User: Which surface of UPF0235 protein RF_1332 does this 85-residue minibinder cover?

Target sequence: MNKFYNYNSSSHQVLLNLKVKPNSKQNLISDFVIINNIPYLKLSIKATPEQGKANEEIINYLAKEWKLSRKDIEIIKGHTNSLKTILIKNIDEDYLNLIINSYIK

Starting binder sequence: SEAQRRAFKALNRRTIAKFFADLEEIYAIMADEGLSKAERKKRRDKLAKKLLKYYKKQLRKAKSKALKRVLDFMIARLKKILAEP

This is the structural model for those sequences.
């Protein structure tokens, strides 16, 4: 199932790759793109590309969209890069599968 | 209890499976080349509104936090579908 993310069932955590486009007309999660055999979930963010502001908006938007706590979402790689990795903590795998599979067309 | 947790987990999984079947039905309408674009949207919206009513009713009945979260997400996704052109 999970070529799209790396879920750890013992810790209830997941690593998820994002490709972020800043300066967009709206915040939007669309679908996956494969870059060098790695799947990235595409995300448009209204915030300007300035470091920190877009990252905070990403966390706020995903928390709202996925009904998660902001404290459970952390950008762990790519803070200044359009290709980012997030860690999501305290997430049930069935719920994670619902979220992710809803973006696979 | 463990039996109670298993029953809630099974209910969550059945609810999720139904939701994906419902999405497949919506996407089948949108892929129907025998219909005009306007007729596809009309049928999509009718089905999505029916499903939205169903999942809102399930949310009012839900007894676990995990099921409520699942249903909240599904309702939000259906609303986004209705907002599409």

Expert: It covers a mostly helical patch running from target Asp94 to the end of the chain, plus the region around Glu65 and Trp66. The binder's first helix lays Ile16, Phe19 and Phe20 against target Leu98, and its third helix adds Val70, Phe73 and Met74. Binder Arg13 and Lys80 form salt bridges with target Asp94 and Glu65, respectively.

All structures and outcomes here are computed, with each verdict resting on a predicted interface's score and not on an experiment. Each trial alters the template, meaning the best design so far.

User: What does p.Val70Ser do in the third helix?

Expert: The modelled interaction gets much stronger, and this variant becomes the template. Valine rests against target Tyr95 and Leu98, whereas serine only grazes them, and binder Arg77 loses its hydrogen bond to the target's Ser102 backbone. The contacts do not explain the gain, though a small polar group may fit here more comfortably.

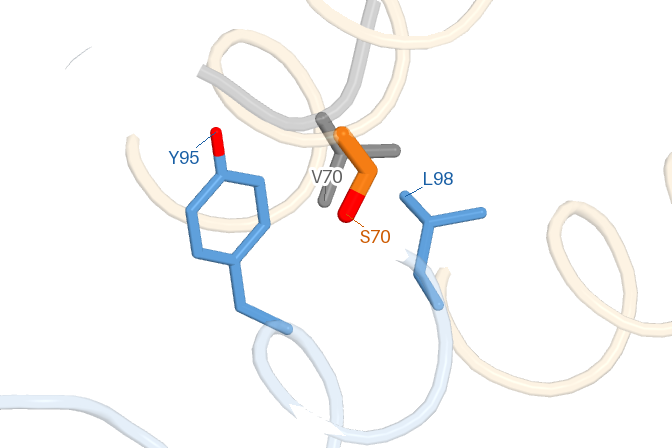
The p.Val70Ser change, with the old side chain gray, the new one orange, and target Tyr95 and Leu98 blue. In every panel, a dashed line is a polar contact in that particular model; the text counts only contacts that most of the models share.

User: And p.Leu23Met, in the first helix?

Expert: It ranks about the same, so the template stays. Leucine touches target Ser102, but the more flexible methionine finds no lasting partner. Binder Tyr27 leaves target Lys105, while binder Phe20 and Arg77 pick up Ser102, which may compensate.

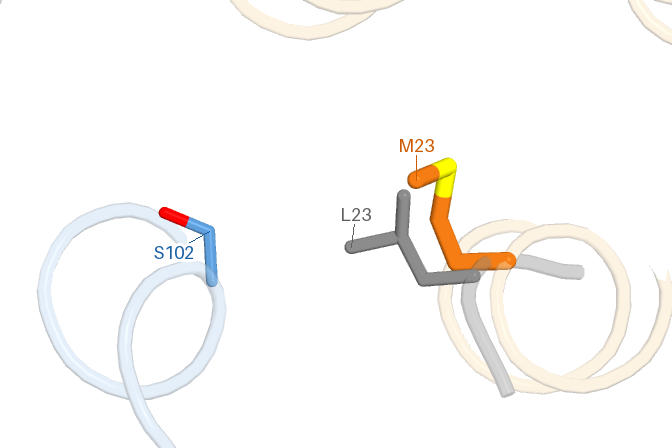
The p.Leu23Met change beside target Ser102.

User: How does p.Asp72Asn fare?

Expert: It is a poorer predicted binder and is dropped. Aspartate on the third helix lies against target Lys67, which asparagine hardly reaches. The side chains are similar in size, so losing the negative charge beside the lysine is the likely cost.

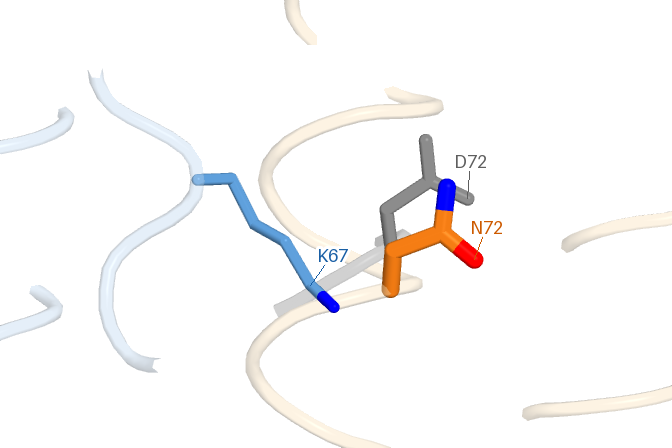
The p.Asp72Asn change with target Lys67.

User: What about an aromatic ring, with p.Leu23Phe?

Expert: The change is predicted to be neutral, and leucine stays. The ring only brushes target Ser102, where leucine sits snugly, but binder Arg77 gains hydrogen bonds to that serine's backbone and side chain. These shifts may cancel out.

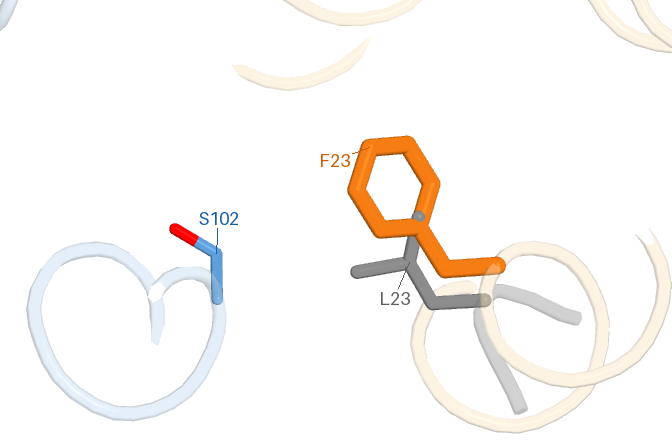
The p.Leu23Phe change near target Ser102.

User: What happens with p.Asp72Glu?

Expert: It is level with the template, which keeps aspartate. The longer glutamate still lies against target Lys67. Together with the asparagine result, this suggests that charge matters more here than length.

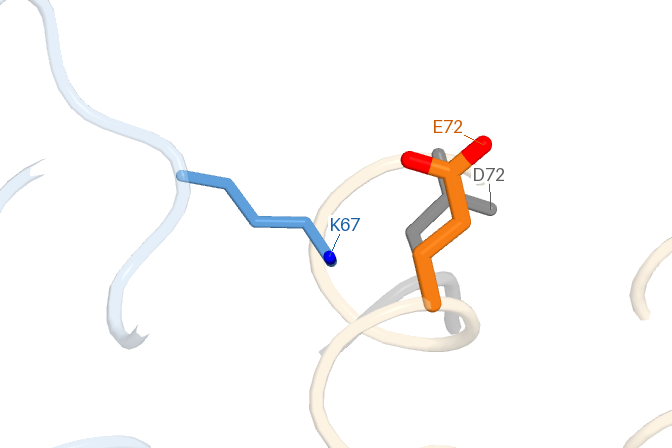
Target Lys67 and the p.Asp72Glu change.

User: And removing a hydroxyl, with p.Ser70Ala?

Expert: That is inferior by the score, so serine remains. Both residues make only glancing contact with target Tyr95 and Leu98. Since serine outranks both alanine and valine, small size alone seems insufficient. The hydroxyl may help, although it shows no hydrogen bond to the target.

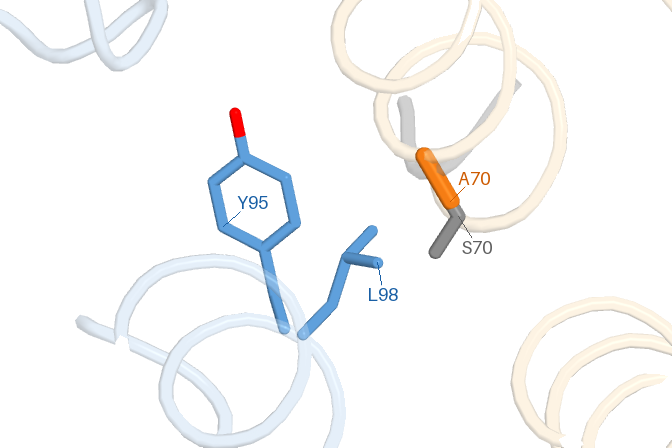
The p.Ser70Ala change beside target Tyr95 and Leu98.

User: What comes of p.Lys9Thr, early in the first helix?

Expert: The ranking hardly moves, and the change is not kept. Lysine and threonine both just skim target Asp94, so there seems little to lose. Binder Arg77 regains its bond to the target's Ser102 backbone without evident benefit.

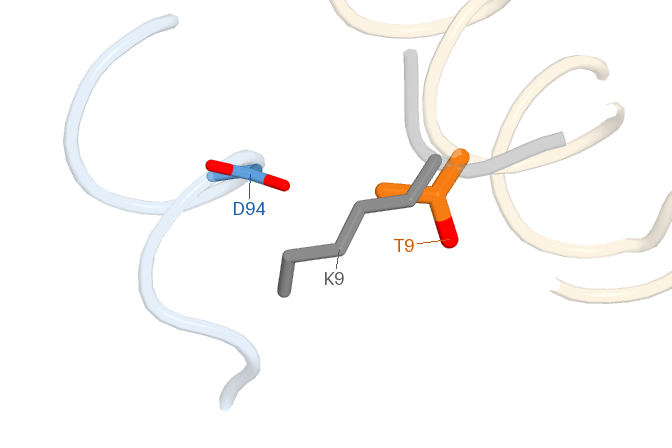
The p.Lys9Thr change near target Asp94.

User: How about p.Phe73Tyr?

Expert: The modelled interaction gets weaker, so phenylalanine stays. It nestles among target Tyr95, Leu98, Ile99 and Ser102. Tyrosine keeps the hydrophobic contacts, reaches Trp66 and hydrogen-bonds to Ser102, which binder Phe20 now touches too. However, binder Leu23 and Tyr27 lose target Ser102 and Lys105, respectively. Making room for the hydroxyl may unsettle the first helix's fit.

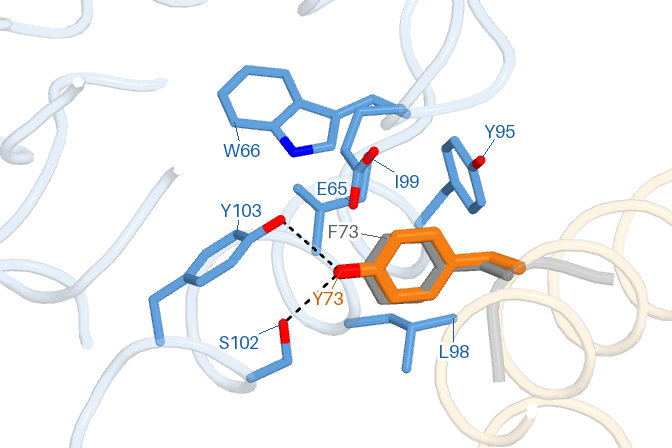
The p.Phe73Tyr change among target Trp66, Tyr95, Leu98, Ile99 and Ser102.

User: What does p.Lys80Leu do, late in the third helix?

Expert: It is an equivalent predicted binder and is not adopted. The salt bridge to target Glu65 gives way to a faint touch from leucine. That ion pair apparently adds little, as is common where water competes for the charges.

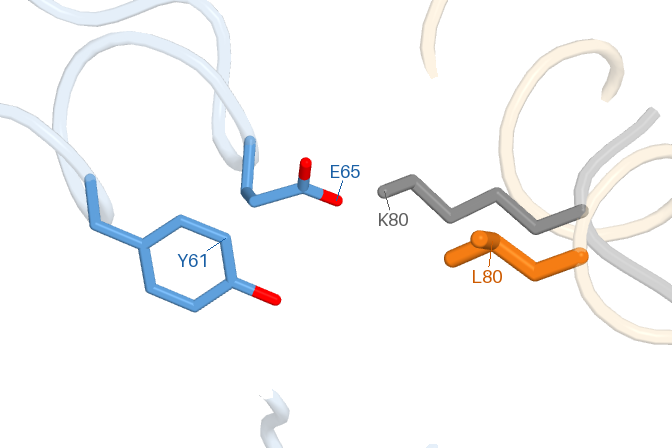
The p.Lys80Leu change with target Tyr61 and Glu65.

User: And p.Arg69Trp, on the same helix?

Expert: It is predicted to be deleterious, and arginine is retained. Arginine both leans on target Tyr95 and hydrogen-bonds to the Lys67 backbone, while tryptophan keeps only Tyr95. Binder Phe20 gains target Ser102, but binder Leu23 and Tyr27 lose their packing. The missing bond, the ring's bulk or both could be responsible.

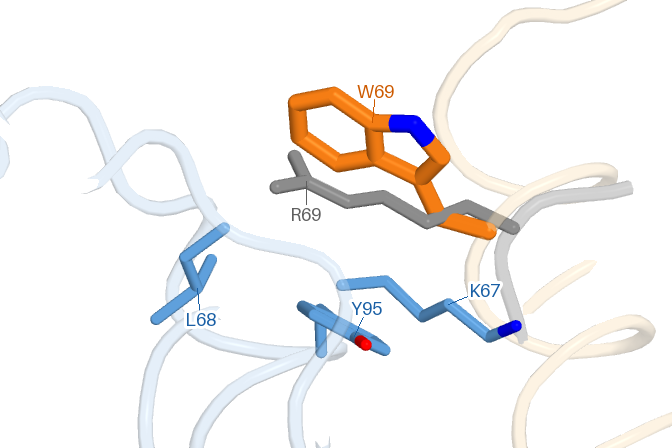
The p.Arg69Trp change beside target Lys67, Leu68 and Tyr95.

User: How does p.Asp32Asn compare?

Expert: It ties with the template, which stands. Neither residue at this loop position holds a contact with the target, which probably explains why this charge is dispensable.

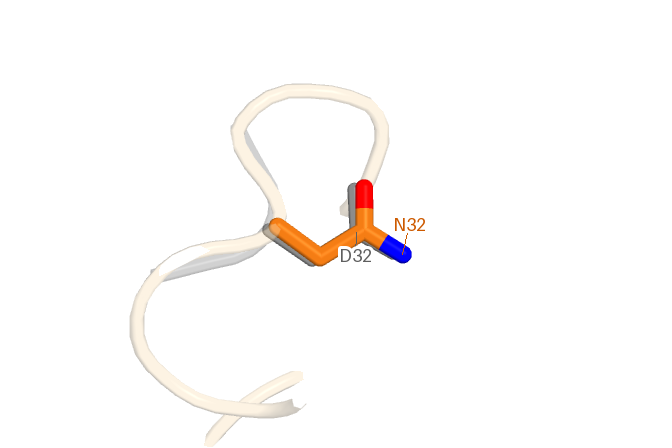
The p.Asp32Asn change, with no target residue close enough to draw.

User: What about p.Phe19Met?

Expert: It ranks lower and is set aside. Methionine still meets target Leu98, but binder Met74 no longer does, and binder Arg69 trades its bond to the target's Lys67 backbone for simple packing. New contacts from binder Phe20 to target Asn97 and from Arg77 to Ser102 do not make up the difference. The rigid ring may organize the packing around Leu98.

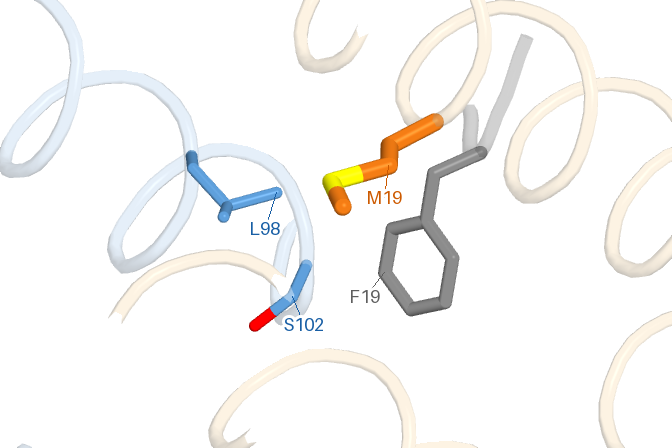
The p.Phe19Met change with target Leu98 and Ser102.

User: What is the effect of p.Glu24Gln?

Expert: It is superior by the score and becomes the template. Glutamate on the first helix has no stable target partner, whereas glutamine hydrogen-bonds to the backbone of target Ile104. An amide can donate a hydrogen bond where a carboxylate cannot, which plausibly accounts for the gain.

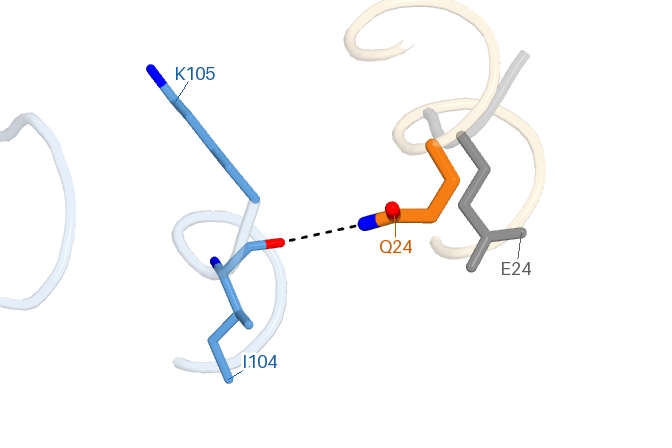
The p.Glu24Gln change beside target Ile104 and Lys105.

User: And p.Lys42Arg, in the second helix?

Expert: The modelled interaction is essentially unchanged, so lysine stays. The positive charge is conserved, and neither side chain engages the target.

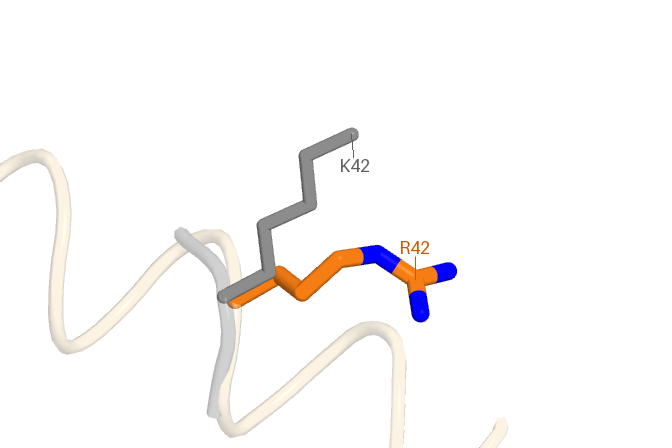
The p.Lys42Arg change, with no target residue in drawing range.

User: Where does p.Ile16Phe land?

Expert: It is a far poorer predicted binder and is rejected. Like isoleucine, phenylalanine contacts target Asp94 and Leu98, but binder Arg13 stops packing against Asp94. The larger ring may crowd this part of the interface, though the contacts alone hardly explain so large a drop.

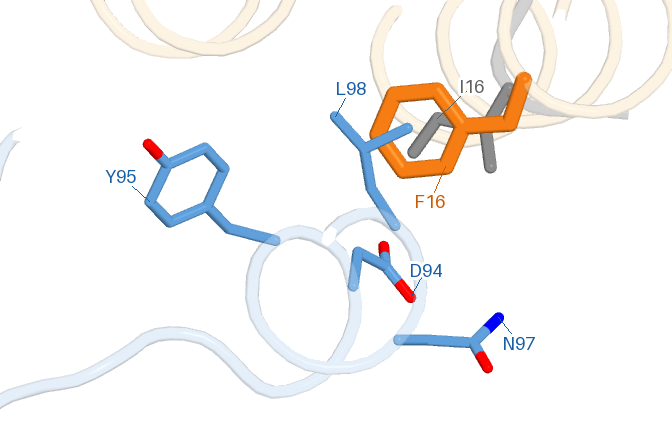
The p.Ile16Phe change among target Asp94, Tyr95, Asn97 and Leu98.

User: What about p.Phe20Leu, a turn further along?

Expert: This change is predicted to be beneficial and joins the template. Phenylalanine lies against target Leu98 and Asn101, while leucine meets Asn101 and Ser102. A smaller aliphatic side chain may settle more easily against this stretch of helix.

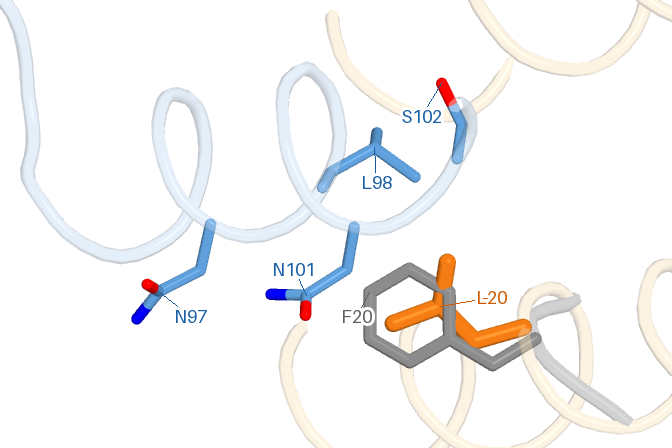
The p.Phe20Leu change with target Asn97, Leu98, Asn101 and Ser102.

User: And reversing a charge, with p.Lys80Asp?

Expert: It ranks alongside the template and is not carried forward. The salt bridge is replaced by a negative charge close to target Glu65. Binder Phe73 also gains target Trp66, and binder Asp72 loses Lys67. As with leucine, the position seems tolerant, even of like charges.

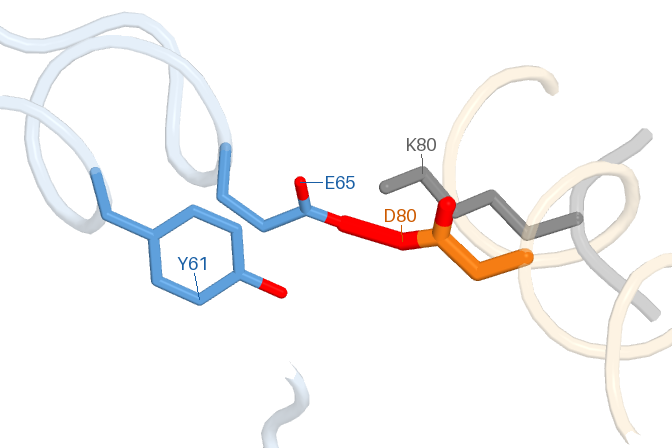
The p.Lys80Asp change near target Tyr61 and Glu65.

User: How does p.Leu20Val do?

Expert: It is comparable by the score, so leucine remains. Valine keeps target Asn101 but loses Ser102. Leucine's advantage over phenylalanine therefore probably owes more to reduced bulk than to touching that serine.

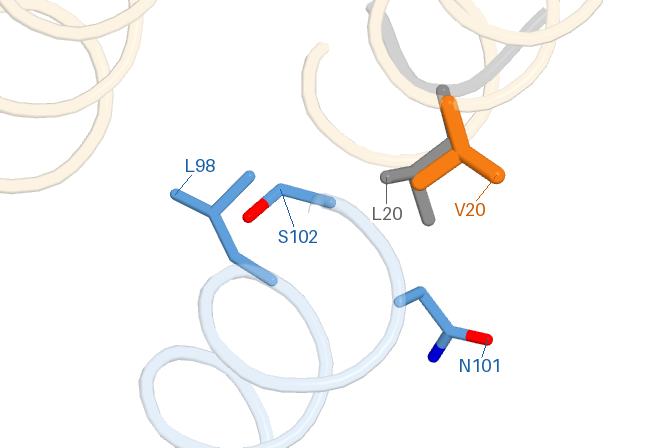
The p.Leu20Val change beside target Leu98, Asn101 and Ser102.

User: What does p.Lys41Arg do?

Expert: It is predicted to be neutral, leaving the template as it is. This second-helix position makes no persistent target contact with either residue.

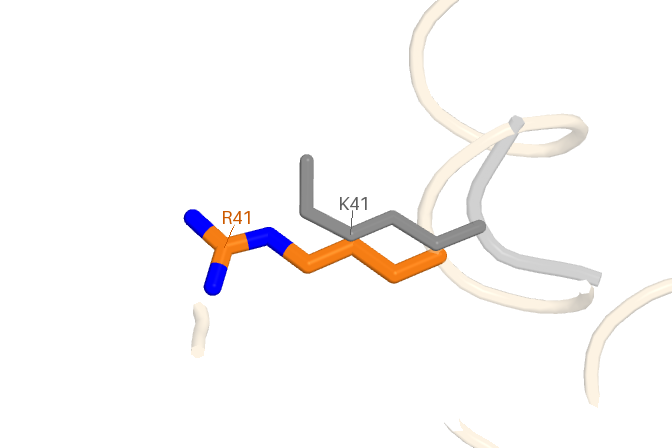
The p.Lys41Arg change, with no target residue near enough to show.

User: Which design is best overall?

Expert: The one carrying p.Phe20Leu + p.Glu24Gln + p.Val70Ser. It ranks far higher than the start, and its interface is predicted with confidence.

Its sequence: SEAQRRAFKALNRRTIAKFLADLQEIYAIMADEGLSKAERKKRRDKLAKKLLKYYKKQLRKAKSKALKRSLDFMIARLKKILAEP

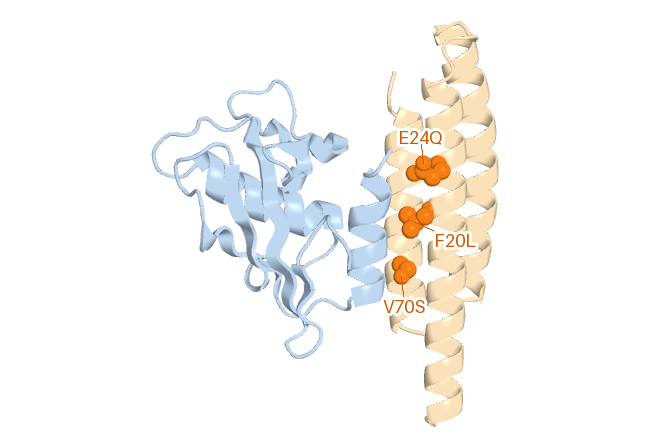
The whole final complex, with the target pale blue, the binder pale orange and the side chains that differ from the start as orange spheres.

User: So what does this target want from a binder?

Expert: The predictions favor a hydrophobic cluster around target Leu98, built from binder Ile16, Phe19, Phe73 and Met74. Beside it, they prefer a small polar serine at binder position 70 and leucine or valine at 20. Around the edge, they favor Gln24 and Arg69 for hydrogen bonds to the target backbone, and an acidic residue at 72 facing target Lys67. Binder Arg13, Tyr27 and Arg77 also make polar contacts, though no trial varies them.

Binder positions 9, 23, 32, 41, 42 and 80 tolerate the changes tried. The predictions argue against phenylalanine at 16 or 20, methionine at 19, tryptophan at 69, valine or alanine at 70, a neutral amide at 72 and tyrosine at 73.